The binder covered a mixed surface on a DUF4258 domain-containing protein from Actinomycetes: a helix bearing basic side chains, a largely nonpolar patch on the strands, and acidic residues in nearby loops.

Target sequence: MRIRVTRSARKYRIGNGHIIAALVSADAPIIDGDARTYVGVDDRGVALEIVVVPDDRRPGGWAVIHAMPTSYRIRSVGGEHREG

Starting nanobody (VHH) sequence: QVQLQESGGGLVQAGGSLRLSCAASGRTDSLKVMGWFRQAPGKEREFVAAIRLSSGSTYDADSVKGRFAISRDNAKNTVYLQMNSLKPEDTAVYYCAASDNKYFVDRPDFYDYWGQGTQVTVSS

Here is the predicted structure of the unmutated complex.
Amino acid sequence: MRIRVTRSARKYRIGNGHIIAALVSADAPIIDGDARTYVGVDDRGVALEIVVVPDDRRPGGWAVIHAMPTSYRIRSVGGEHREG
Amino acid sequence: QVQLQESGGGLVQAGGSLRLSCAASGRTDSLKVMGWFRQAPGKEREFVAAIRLSSGSTYDADSVKGRFAISRDNAKNTVYLQMNSLKPEDTAVYYCAASDNKYFVDRPDFYDYWGQGTQVTVSS
């Protein structure tokens, strides 16, 4: 399966290898429309939140639009996620 | 690169109104969403409102619903936040933000570009 890491996913400077490692270790994603949210532990032991969506450049592929350490999340957020 | 410039902040009495503007410049053709966040001293950055640039669909935080309205210009390079019935609790630095994707418009960690902020102070 082809995964492309977008510019948006790089804002927290998580390397592509760490993203792949966390995706391989992750449990089943939370699905919100066509977005899939994975939480997995990467090869360094860092828990990452990773969001993938269908790749608009490659049919059948996936684009990573978000990759962030879970420690960065705001704990009081209500947890609701909506496609706009 | 996209640059965002807020304007329209200032001091206003409770019950008053302000209109904030955010002009986007640079490589703006990929932008999908623009929005407003605010941060009061000692608090986390809070979602205020967002608009999808293609459809004009809007999203408002419950704390401002009915009082604030986000809108956009025809060229889709500028968004506005009309702020009515202002309360002292609305005092904050207001930040314009923009994103290349349409997902999770109420999460600041999904926004790619940020302005410097404009202060809004609501006096009693």

All structures and outcomes below were computed, and binding was never measured. Numbering is sequential along each chain, with no antibody scheme applied.

The starting nanobody made contact mainly through CDR3. Its D100 and D112 formed salt bridges with R7 and K11 of the target helix, while its Y103, F104 and F110 lay against the strands. Each variant was built from, and compared with, the best design so far, called the template.

## Variant 1: D106E and D109F

Together, D106E and D109F were predicted to diminish binding sharply. In CDR3, D106 had only grazed target E80 and R82, whereas D109 had rested on target H66 and M68, near the like charge of E49. Phenylalanine removed that charge but added a ring that may not have fitted. The variant could not be placed reliably, so its contacts were unknown.

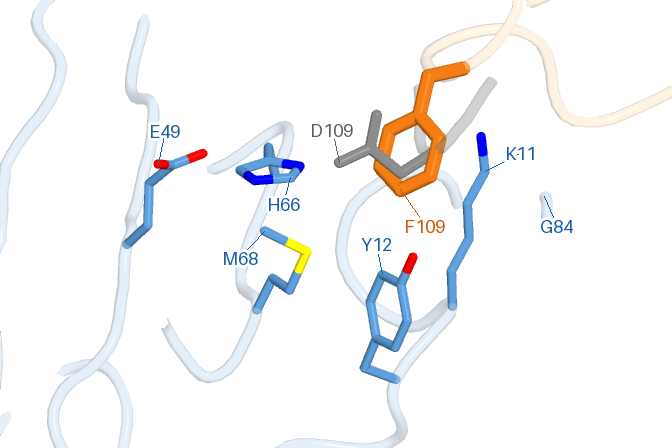
D109F near target E49, H66 and M68, with the old side chain gray, the new one orange and target residues blue. Only one of the repeated predictions is pictured each time, with dashes for its possible hydrogen bonds; the text goes by what most predictions agree on, which may be fewer bonds.

## Variant 2: R107L and D112Q

With R107L and D112Q, computed binding went far down. These CDR3 residues had formed salt bridges, R107 with target E49 and D112 with target K11, and D112 had also hydrogen-bonded to target S8. Neutral replacements could not keep the charge pairs, but no dependable complex emerged to show whether either loss mattered.

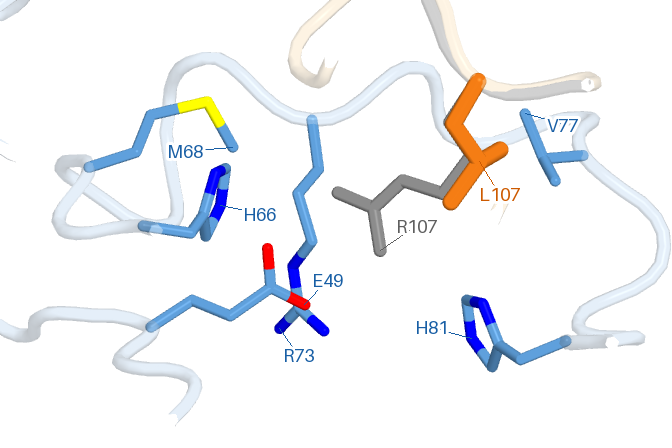
R107L, laid onto the template's pose, near target E49 and H81.

## Variant 3: D100G and F104H

The variant carrying D100G and F104H ranked lower than the template, and its position on the target was uncertain. Glycine removed the CDR3 carboxylate that had paired with target R7. Histidine put a more polar ring where F104 had leaned on target V51 and H81. Either change could have weakened the modelled interface.

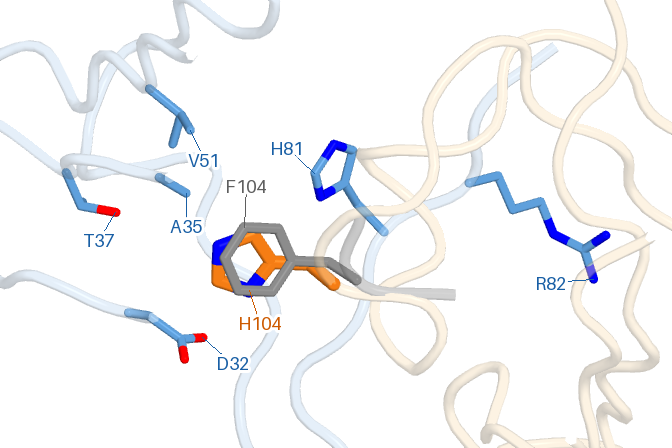
F104H among target D32, A35, V51 and H81.

## Variant 4: V105I and Y111N

Computed binding went down with V105I and Y111N. Both CDR3 positions had been peripheral, V105 brushing target R82 and Y111 brushing target K11. Such light contacts did not explain the result, and the new ones could not be established. The tyrosine ring may have helped support the binder's own loop.

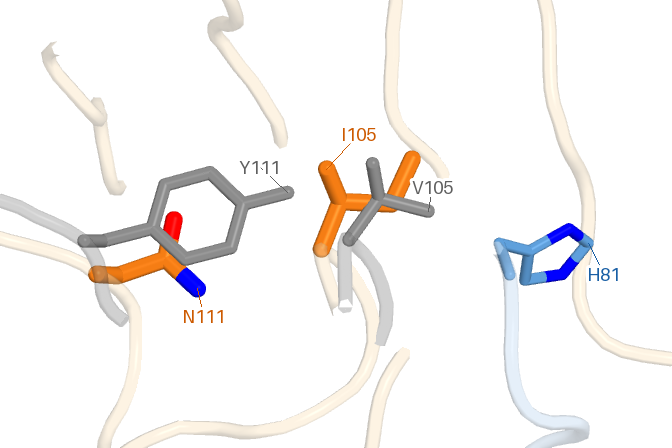
V105I and Y111N with target H81.

## Variant 5: V33A and D100E

The edits V33A and D100E were predicted to boost binding, and both entered the template. Position 33, in CDR1, had no persistent target contact before or after. In CDR3, E100 kept the salt bridge to target R7, and its extra methylene may have made the arginine easier to reach, although neither edit was tested alone.

Elsewhere, binder R52 lost its hydrogen bond to the target G84 backbone, binder Y59 lost its packing on G84, and binder Y103 lost its hydrogen bond to target D34. The contacts alone therefore did not account for the gain.

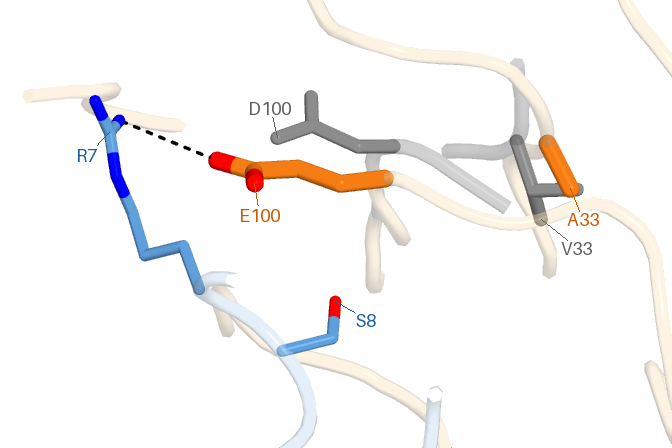
D100E and V33A with target R7 and S8.

## Variant 6: E100W and D109W

Introducing E100W and D109W sent computed binding steeply down. The first edit removed the acid facing target R7. The second put the largest side chain where D109 had sat against target H66 and M68 and made a backbone hydrogen bond with target K11. Lost charge pairing and crowding were both plausible causes, though no credible binding geometry was obtained.

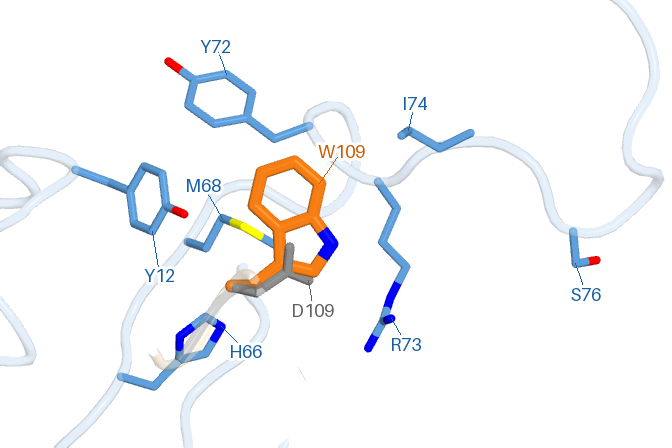
D109W near target Y12, H66 and M68.

## Variant 7: Y103F and F110L

The pair Y103F and F110L ranked far below the template. Binder Y103 had covered target V53 and I65, and binder F110 had covered target V51, I65 and H66. Both replacements were hydrophobic, yet the nanobody no longer settled in a clear orientation. This suggested that the strand patch needed something more specific, perhaps the tyrosine hydroxyl or the flat phenylalanine ring.

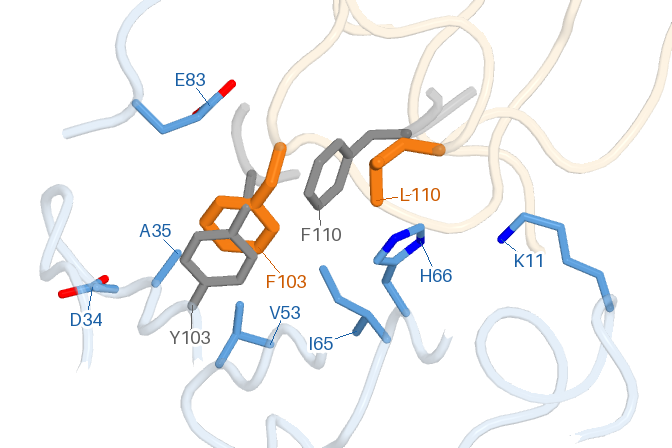
Y103F and F110L with target D34, V53, I65 and H66.

## Variant 8: F104L and Y111H

A large drop in computed binding followed F104L and Y111H. In the template, F104 had lain against target A35 and V51, while Y111 had only skimmed target K11. The variant's contacts were unresolved. Leucine may have covered the strand surface less well than a ring, or histidine may have supported CDR3 less well than tyrosine.

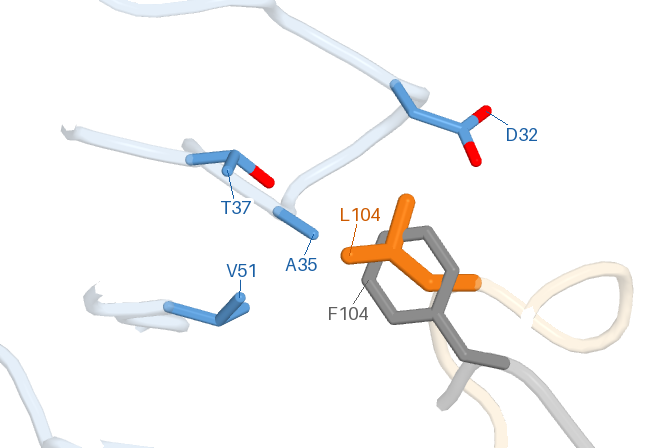
F104L beside target D32, A35, T37 and V51.

## Variant 9: D109P and D112L

Computed binding went up with D109P and D112L, and this variant became the template. Binder D109 had touched target H66 and M68 while holding a negative charge near target E49; P109 packed against target Y12 and M68 without that repulsion. Proline also restricts the backbone and may have steadied CDR3. L112 gave up the aspartate's hydrogen bond to target S8 and salt bridge to target K11, and instead lay against R7 and K11, whose long aliphatic stems can suit a leucine.

The nanobody shifted on the target. Its P108 and Y111 gained backbone hydrogen bonds with target K11, and its R107 lost the salt bridge to target E49. The benefit could not be assigned to either edit alone.

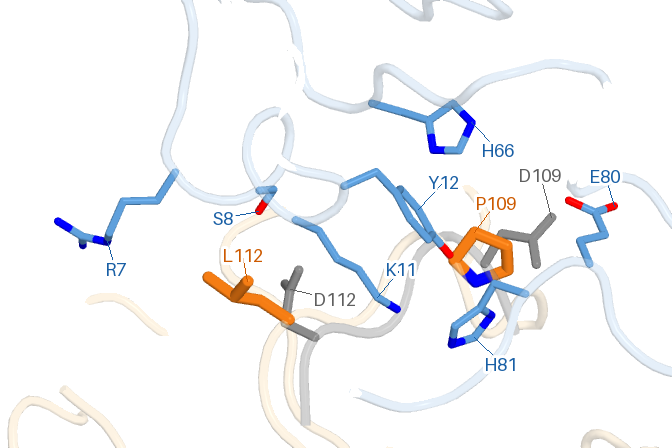
D109P and D112L with target R7, S8, K11, Y12 and H66.

## Variant 10: Y103D and F104W

Combining Y103D with F104W was predicted to diminish binding greatly. Binder Y103 had contacted target D34, V53 and I65, so aspartate would have brought a negative charge to an acidic and nonpolar site. Tryptophan may have been too large where F104 had met target A35. No trustworthy structure was available to check either inference.

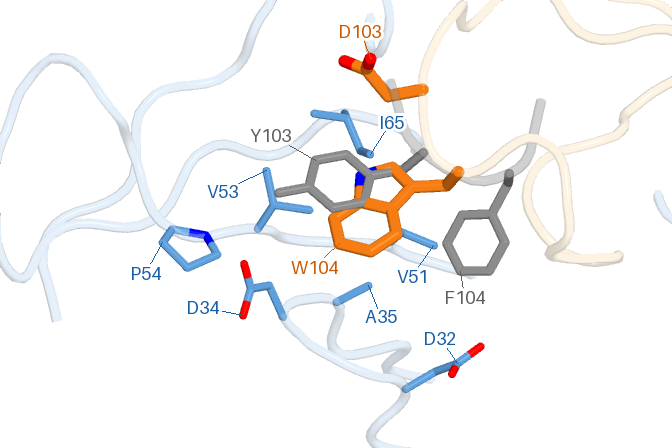
F104W and Y103D with target D32, D34, A35, V53 and I65.

## Variant 11: Y103W and P109I

With Y103W and P109I, the design ranked much lower and lacked a well-defined placement. Tryptophan kept an aromatic ring at the position facing target D34, V53 and I65, but changed its size and shape. Isoleucine remained nonpolar where P109 had met target Y12 and M68, but lacked proline's backbone constraint. Close fit may thus have mattered more than side-chain class.

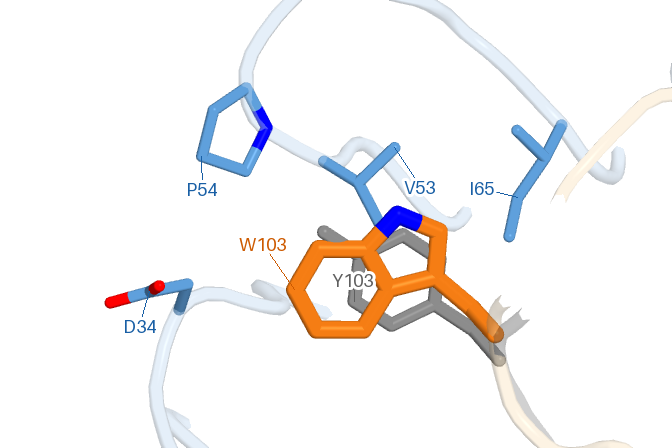
Y103W beside target D34, V53, P54 and I65.

## Variant 12: E100S and P109L

Computed binding fell markedly after E100S and P109L. Serine, short and neutral, could not reproduce the salt bridge between E100 and target R7. Leucine may have loosened the loop or crowded target Y12 and M68, where proline had fitted. The modelled complex was too uncertain to separate these possibilities.

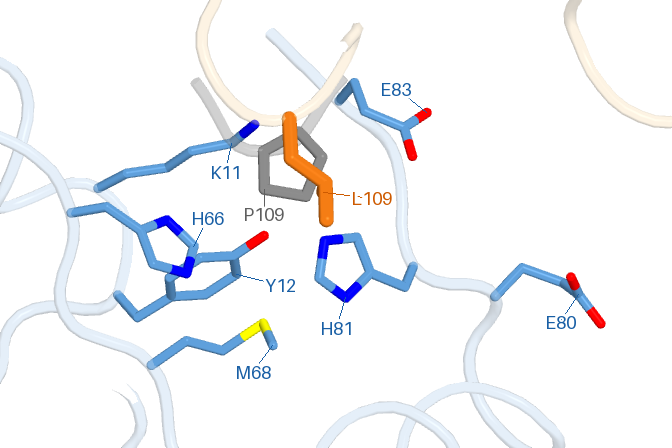
P109L near target K11, Y12, H66 and M68.

## Variant 13: K32R and L112Y

The K32R and L112Y variant ranked far lower than the template. In CDR1, K32 had formed a salt bridge with target D56; arginine preserved the charge but altered its reach and geometry. In CDR3, tyrosine may have fitted less well than leucine against target R7 and K11. Neither new side chain could be located with confidence.

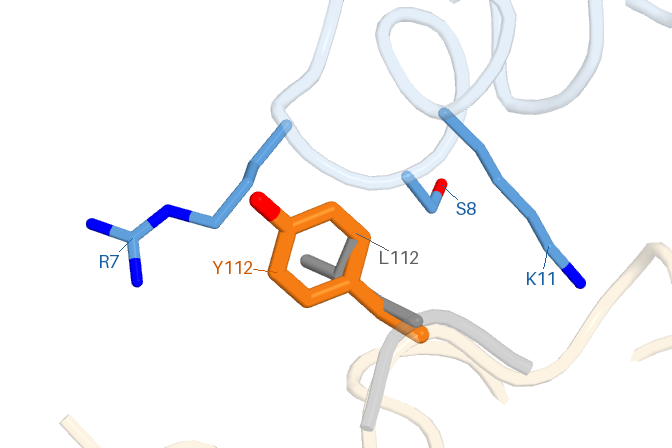
L112Y with target R7, S8 and K11.

## Variant 14: Y103K and F110W

The edits Y103K and F110W were predicted to diminish binding severely. Lysine could in principle have paired with target D34, but it removed the ring that had covered target V53 and I65. Tryptophan may have overfilled the site of F110 on target V51, I65 and H66. These remained inferences, since no reliable arrangement was found.

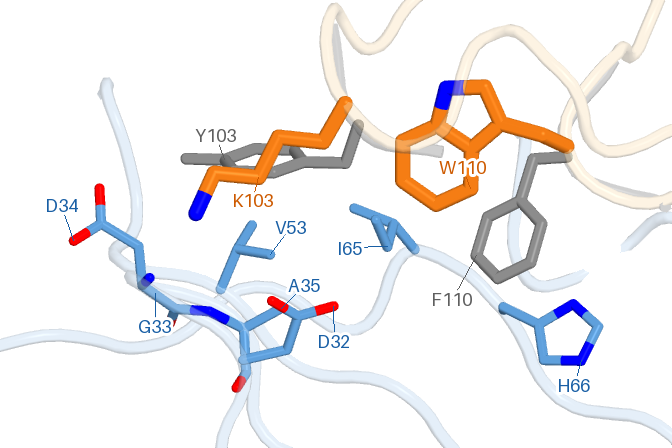
F110W and Y103K, laid onto the template's pose, near target D34, V53, I65 and H66.

## Variant 15: Y103T and F110Y

Pairing Y103T with F110Y drove computed binding far down. Binder T103 still touched target V53 and I65 but no longer reached D34, and Y110 kept the phenylalanine's contacts with target V51, I65 and H66. The nanobody moved: its N101 gained a hydrogen bond to target S8 and its R27 drew away from the like charge of target R7, but its P108 lost the backbone hydrogen bond with target K11. Reduced coverage by threonine, or the cost of burying a new hydroxyl at 110, may have outweighed the favorable changes.

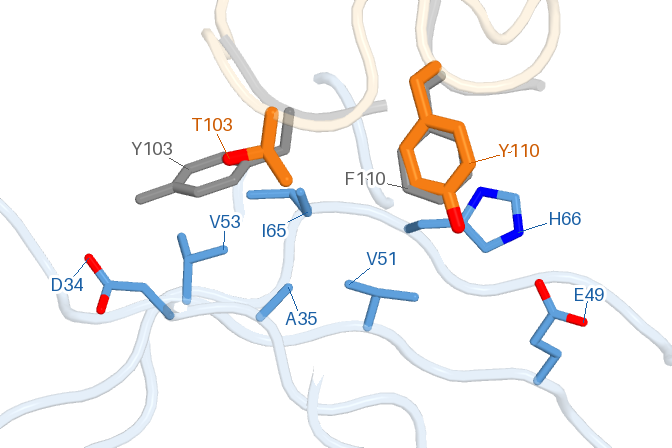
Y103T and F110Y with target D34, V51, V53, I65 and H66.

## Variant 16: R52E and D106E

The variant with R52E and D106E ranked higher and replaced the template. Neither position 52 in CDR2 nor 106 in CDR3 held a lasting target contact before or after, so direct contacts offered no explanation. A change in overall charge or loop conformation may have contributed. D106E had also been part of variant 1, which pointed to D109F as the likelier cause of that decline, although the templates differed.

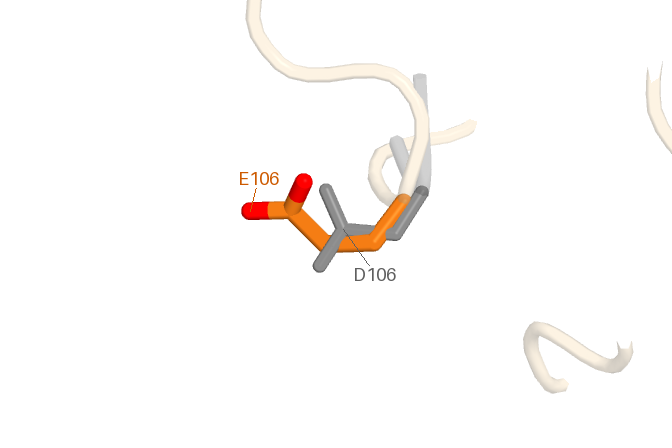
D106E, with no target residue close enough to be drawn.

## Variant 17: R27Y and L112F

Computed binding went down sharply with R27Y and L112F. Replacing R27 in CDR1 removed a positive charge near target R7, yet the variant had no convincing placement. Phenylalanine took the position where L112 had rested on target R7 and K11. As in variant 13, a rigid ring may have suited that site poorly, though a second edit accompanied it both times.

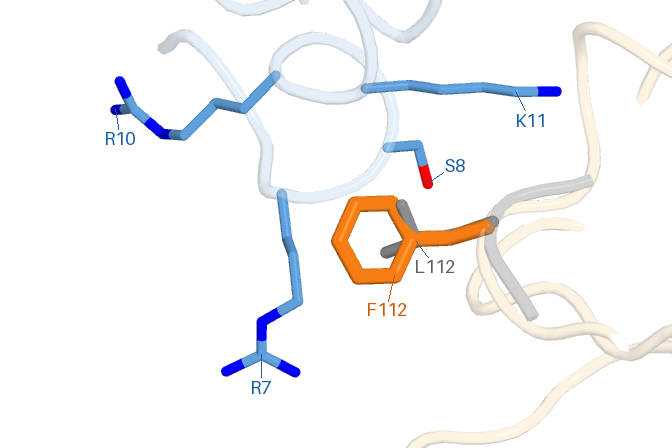
L112F beside target R7, S8, R10 and K11.

## The final design and the target's preferences

Variant 16 was the best design overall and ranked far higher than the start. It carried V33A, R52E, D100E, D106E, D109P and D112L.

Final sequence: QVQLQESGGGLVQAGGSLRLSCAASGRTDSLKAMGWFRQAPGKEREFVAAIELSSGSTYDADSVKGRFAISRDNAKNTVYLQMNSLKPEDTAVYYCAASENKYFVERPPFYLYWGQGTQVTVSS

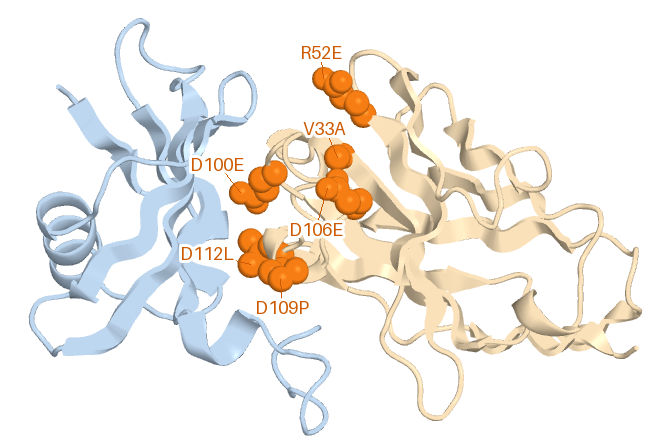
The whole final complex, with the target pale blue, the binder pale orange and side chains that differ from the start as orange spheres.

The final interface was predicted with confidence and was carried mainly by CDR3. Because edits always came in pairs, the preferences at single positions were inferred.

On the target strands, the predictions favored the original aromatic residues: binder Y103 on target V53, I65 and the adjoining loop residue D34; binder F104 on target D32 and A35; and binder F110 on target V51, I65 and H66. Binder N101 added packing on I65. Every variant that altered one of these rings ranked lower, even when the change was conservative.

At the target helix, the predictions favored an acid at binder position 100 to pair with R7, leucine at 112 against R7 and K11, and backbone hydrogen bonds from binder P108 and Y111 to K11. Compact, uncharged proline at 109 suited target Y12 and M68. Beyond CDR3, binder K32 formed a salt bridge with target D56, framework E44 hydrogen-bonded to target S76, and framework W114 rested on target G84.

The predictions argued against losing the acid at binder position 100, placing larger hydrophobic residues at 109, replacing Y111, or putting an aromatic ring at 112. Overall, they favored a closely fitting CDR3 over added bulk.